Client: The target is the bacterial large ribosomal subunit protein uL22.

Target sequence: MRSTMAEARAVARYVRVPPRKARLVIDLIRGRNINEALTAVRFTKKHAAQIIEKVLRSALANAQHNHGVRDVDRLFVREVFVDQGPMLKRFQPRAMGRVNMIRHRTSHITIVLAEH

Starting nanobody, numbered sequentially along the chain: QVQLQESGGGLVQAGGSLRLSCAASERLSSIPAMGWFRQGPGKEREFAAAINLIIDLTYYADSVKGRFTISRDNDKNTVYLQMNSLKPDDTAVYYCAAVVTKSPGRLRRQRKYDYWGQGTQVTVSS

Structure prediction before any mutation:
Amino acid sequence: MRSTMAEARAVARYVRVPPRKARLVIDLIRGRNINEALTAVRFTKKHAAQIIEKVLRSALANAQHNHGVRDVDRLFVREVFVDQGPMLKRFQPRAMGRVNMIRHRTSHITIVLAEH
Amino acid sequence: QVQLQESGGGLVQAGGSLRLSCAASERLSSIPAMGWFRQGPGKEREFAAAINLIIDLTYYADSVKGRFTISRDNDKNTVYLQMNSLKPDDTAVYYCAAVVTKSPGRLRRQRKYDYWGQGTQVTVSS
């Protein structure tokens, strides 16, 4: 008999947040009930938290549309992870013929909600 | 310390509607979550509806989903329970409750609620 646990997920790709910074925020929500997770992210004063809240709310919306999820209040963050995305490179002119390379790291953020 | 006062209960015919109010002694912006519980004749108190007031997320018991709607009015420090398509089985004393911890957790759990109102009777006749 395979599991009847309902799951919902959301993925945000090419997010302009370095993976290290994103991981600091997702560690706050791993394993938490949906109320705790959304509340914790809402009170986190970091740019990455705003993006992670959007991903978390997207996963929640997916859960609400999933016929297998019986009780949204029982949802918890079963899995979260950040994969490294491509590095975005820009050239910024500087004095004396120099050019600075500006590197912007990106992330792919995955959040999986499950019902206990 | 939060004081809660329910109102709006009464007698209504099956299929009718009723709106309960729960006025709080504090601003709703300072209350993380509020909920409605009910206790029917000879039954244990059970969850009906809740709202996480920080993130505006609402929850409903299966028995009332689609018929009841919880909402808020910050200006009046009041949370409402709009009850439509009422059934005789909805007859109960309805209690408003509030959570004061900033990490509310699961809102269906009675023990999470720190402050309770006195209750208002709703009677649905057939």

Consultant: Both the structures and the verdicts on whether a mutation strengthens, weakens or preserves binding are computed rather than measured.

Client: What does L57Q, in the nanobody's CDR2, do?

Consultant: Predicted binding is reduced. Leucine rests against L60 on a target helix, a pairing of nonpolar side chains that polar glutamine probably suits less well. The mutant has no reliable modelled pose, so its contacts are unknown.

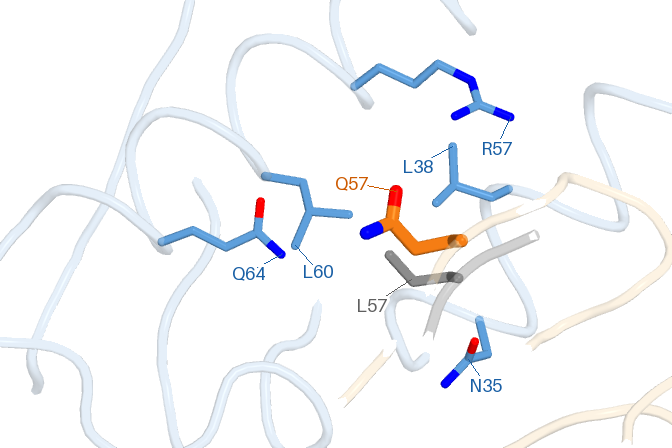
The binder's L57Q near target N35, L38, R57, L60 and Q64, with the old side chain gray, the new one orange and target residues blue. Only one of the repeated predictions is pictured each time, with dashes for its possible hydrogen bonds; some don't hold up in repeat predictions, and the text doesn't count them.

Client: And L107S, in CDR3?

Consultant: This mutant is predicted to bind more weakly than the starting design. Leucine lies against the target's N35 while its backbone hydrogen-bonds to target D73. Serine offers much less packing surface, which may be the cause, though its placement on the target is too uncertain to tell.

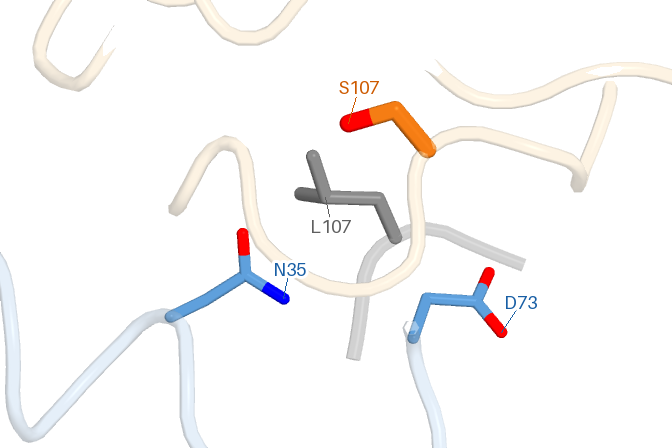
L107S with target N35 and D73.

Client: What about I55Y, in CDR2?

Consultant: Predicted binding is reduced, so the starting design stays. Isoleucine fits against target L38 and R42, with a backbone hydrogen bond to target R57. A tyrosine ring may be too bulky there, but no trustworthy pose emerges to confirm that.

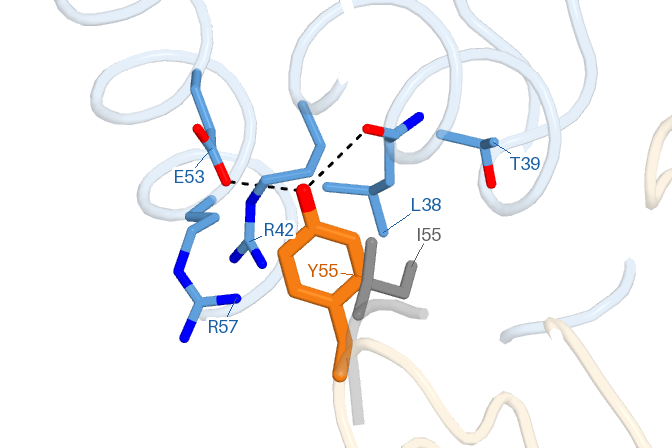
I55Y with target L38, T39, R42, E53 and R57.

Client: How does S103Y, in CDR3, fare?

Consultant: Predicted binding is improved, and this becomes the best design so far. Serine only grazes target R32 and E36, whereas tyrosine lies across the helical residues T39, A40 and F43. Its broad ring plausibly covers nonpolar surface that serine cannot reach. Nearby binder residues gain too: K102 meets target F43, P104 forms a backbone-to-backbone hydrogen bond with target E36, and R106 leans on target D73.

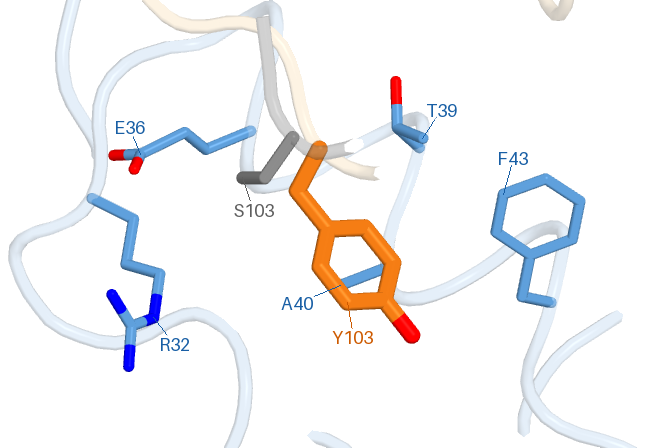
S103Y with target R32, E36, T39, A40 and F43.

Client: With Y103 in place, what does R108S do in the same loop?

Consultant: The mutant is predicted to bind more tightly, and S108 is carried forward. Arginine sits against target D71 and D73 and forms a salt bridge with D71. Serine gives those contacts up, but keeps the backbone hydrogen bond to D73 and adds another hydrogen bond to that residue. A short hydroxyl beside the aspartate seems worth more here than a long, flexible side chain's charge pairing.

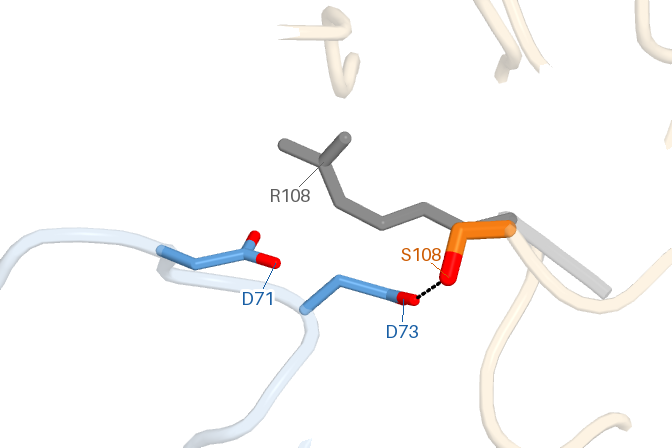
R108S with target D71 and D73.

Client: Back in CDR2, what happens with L57G?

Consultant: Against the best design so far, predicted binding is reduced. Leucine's contact with target L60 disappears, and glycine makes no lasting contact of its own. Together with the glutamine result, this suggests that the position benefits from a sizeable nonpolar side chain.

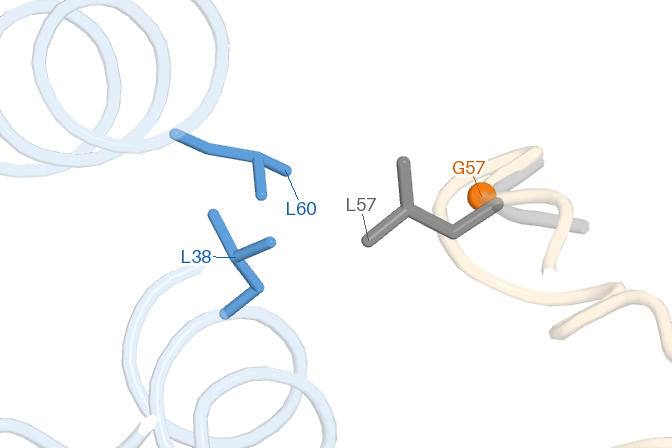
L57G with target L38 and L60.

Client: And L107A?

Consultant: It is predicted to bind more weakly. Alanine retains the backbone hydrogen bond to target D73 but no longer rests on N35, and the binder's P104 loses its backbone bond to target E36. Leucine's bulk may therefore help hold the rest of the loop in position, something serine would also lack.

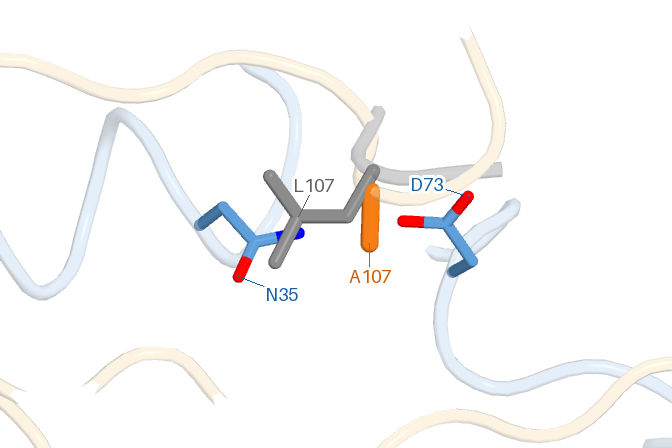
L107A with target N35 and D73.

Client: What comes of Y103H?

Consultant: Predicted binding is reduced. Histidine still touches target T39 and F43, but misses A40, which tyrosine reaches. The smaller, more polar ring probably covers this patch less well.

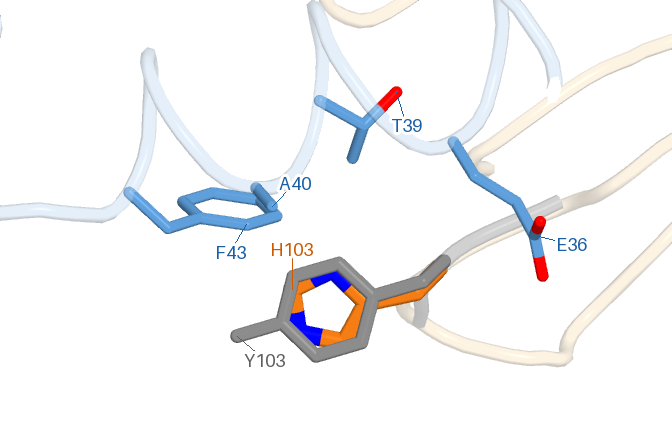
Y103H with target E36, T39, A40 and F43.

Client: How about P104L, next door?

Consultant: Weaker binding is predicted. Proline sits on target T39 and shares a backbone hydrogen bond with target E36, while leucine merely brushes N35 and T39. The binder's Y103 also comes away from target T39, A40 and F43. Proline restricts the backbone, so it likely keeps the loop in a shape that presents the tyrosine.

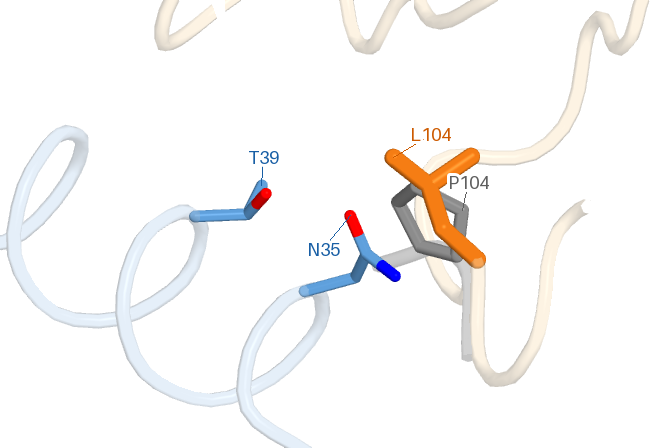
P104L with target N35 and T39.

Client: What does Y103T give?

Consultant: Predicted binding is reduced relative to the best design so far. Threonine settles against target E36 in place of T39, A40 and F43, and the binder's K102 loses F43 as well. Like the original serine, it appears too short to span the patch.

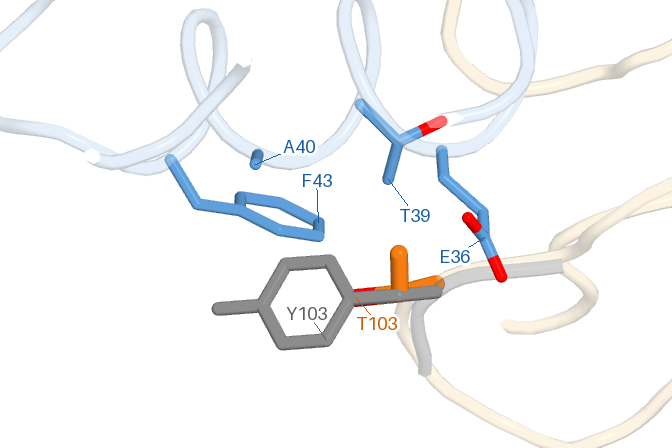
Y103T with target E36, T39, A40 and F43.

Client: And I54L, in CDR2?

Consultant: This mutant is predicted to bind more weakly. Isoleucine contacts target T39 and F43, and its backbone hydrogen-bonds to target R42. Leucine keeps only F43, and the binder's K102 and Y103 both lose touch with that phenylalanine. Since the side chains are isomers, shape is the likely cause: branching close to the backbone may let the two loops fit together around F43.

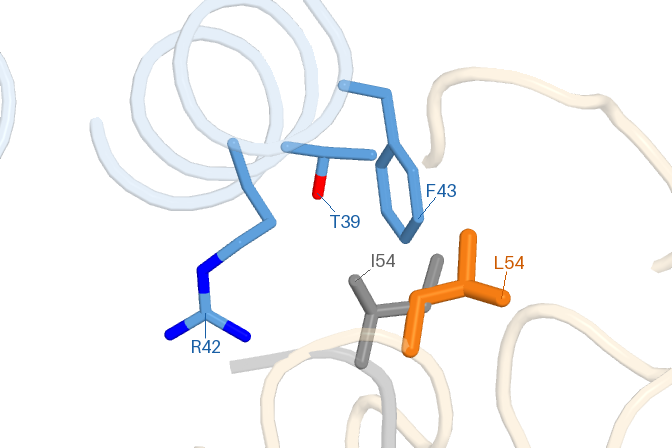
I54L with target T39, R42 and F43.

Client: What is the result of Y59V, also in CDR2?

Consultant: Predicted binding is improved, making this the best design so far. Tyrosine hydrogen-bonds to target N35 and lies against N35, V72 and D73. Valine keeps just the packing on V72 and D73, and the binder's L57 leaves target L60. These losses do not explain the gain. A compact nonpolar side chain may simply sit more easily beside V72.

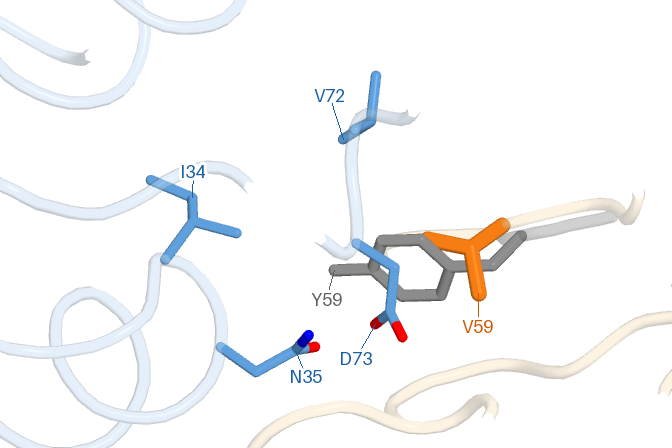
Y59V with target I34, N35, V72 and D73.

Client: Building on V59, what does G105K do in CDR3?

Consultant: Predicted binding is essentially unchanged, so glycine stays. Both residues hydrogen-bond through the backbone to target N35. Lysine also lies against target E36, but forms no salt bridge despite the opposite charges. The backbone seems to be what matters here.

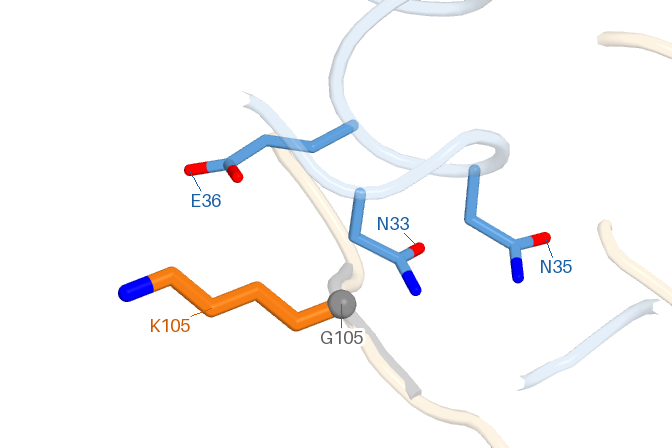
G105K with target N33, N35 and E36.

Client: What about P104N?

Consultant: Predicted binding is reduced. Proline's backbone bond to target E36 gives way to a glancing touch. The binder's L57 picks up target N35, but its K102 loses target F43 and its Y103 loses A40 and F43. A polar and a nonpolar replacement both dislodge the tyrosine, which points to proline's rigidity as the useful property.

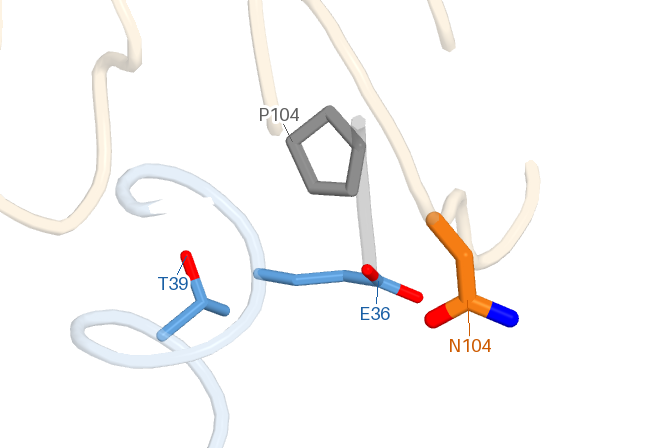
P104N with target E36 and T39.

Client: And L107F?

Consultant: It is predicted to bind more weakly than the best design so far. Like leucine, phenylalanine rests on target N35 and keeps the backbone bond to D73, but the binder's N52 loses its hydrogen bond to N35. The ring may disturb that arrangement. With serine and alanine apparently too small, leucine looks the best fit of those tried.

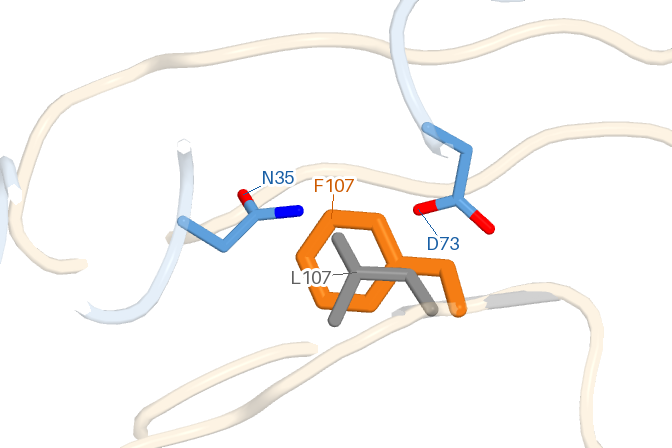
L107F with target N35 and D73.

Client: Which design is best overall?

Consultant: The one carrying S103Y, R108S and Y59V. It is predicted to bind far more tightly than the starting design, and its interface is modelled with confidence.

Final sequence: QVQLQESGGGLVQAGGSLRLSCAASERLSSIPAMGWFRQGPGKEREFAAAINLIIDLTVYADSVKGRFTISRDNDKNTVYLQMNSLKPDDTAVYYCAAVVTKYPGRLSRQRKYDYWGQGTQVTVSS

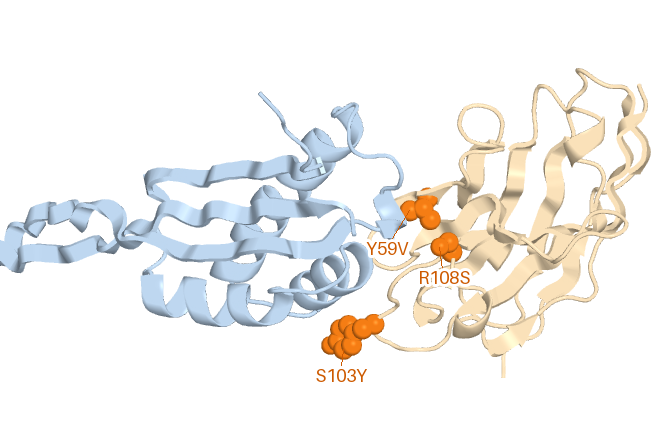
The whole final complex, with the target pale blue, the binder pale orange and the side chains that differ from the start as orange spheres.

Client: What does this target want from a binder?

Consultant: The predictions favor nonpolar cover over the target's helical surface from L38 to F43. On the binder, that means a large aromatic ring at 103, proline at 104 to position it, and isoleucines at 54 and 55. They also favor leucine at 57, which ends up against target I34, and a compact valine at 59 against target V72 and D73.

Hydrogen bonds anchor the rest. Target N35 pairs with the binder's N52 and G105 backbone, while target D73 pairs with the backbone at 107 and 108. A medium-sized nonpolar side chain is favored at 107 and a small hydroxyl at 108, whereas 105 tolerates lysine. The framework's D62 and K65 also engage target R70 in the final model, though no mutation tests them.

The predictions argue against shrinking 103, replacing P104, putting a ring at 55 or 107, making 57 or 107 tiny or polar, or treating leucine as equivalent to isoleucine at 54. Nor do they reward every contact: predicted binding is improved when a salt bridge at 108 or a hydrogen bond at 59 is given up for a smaller side chain.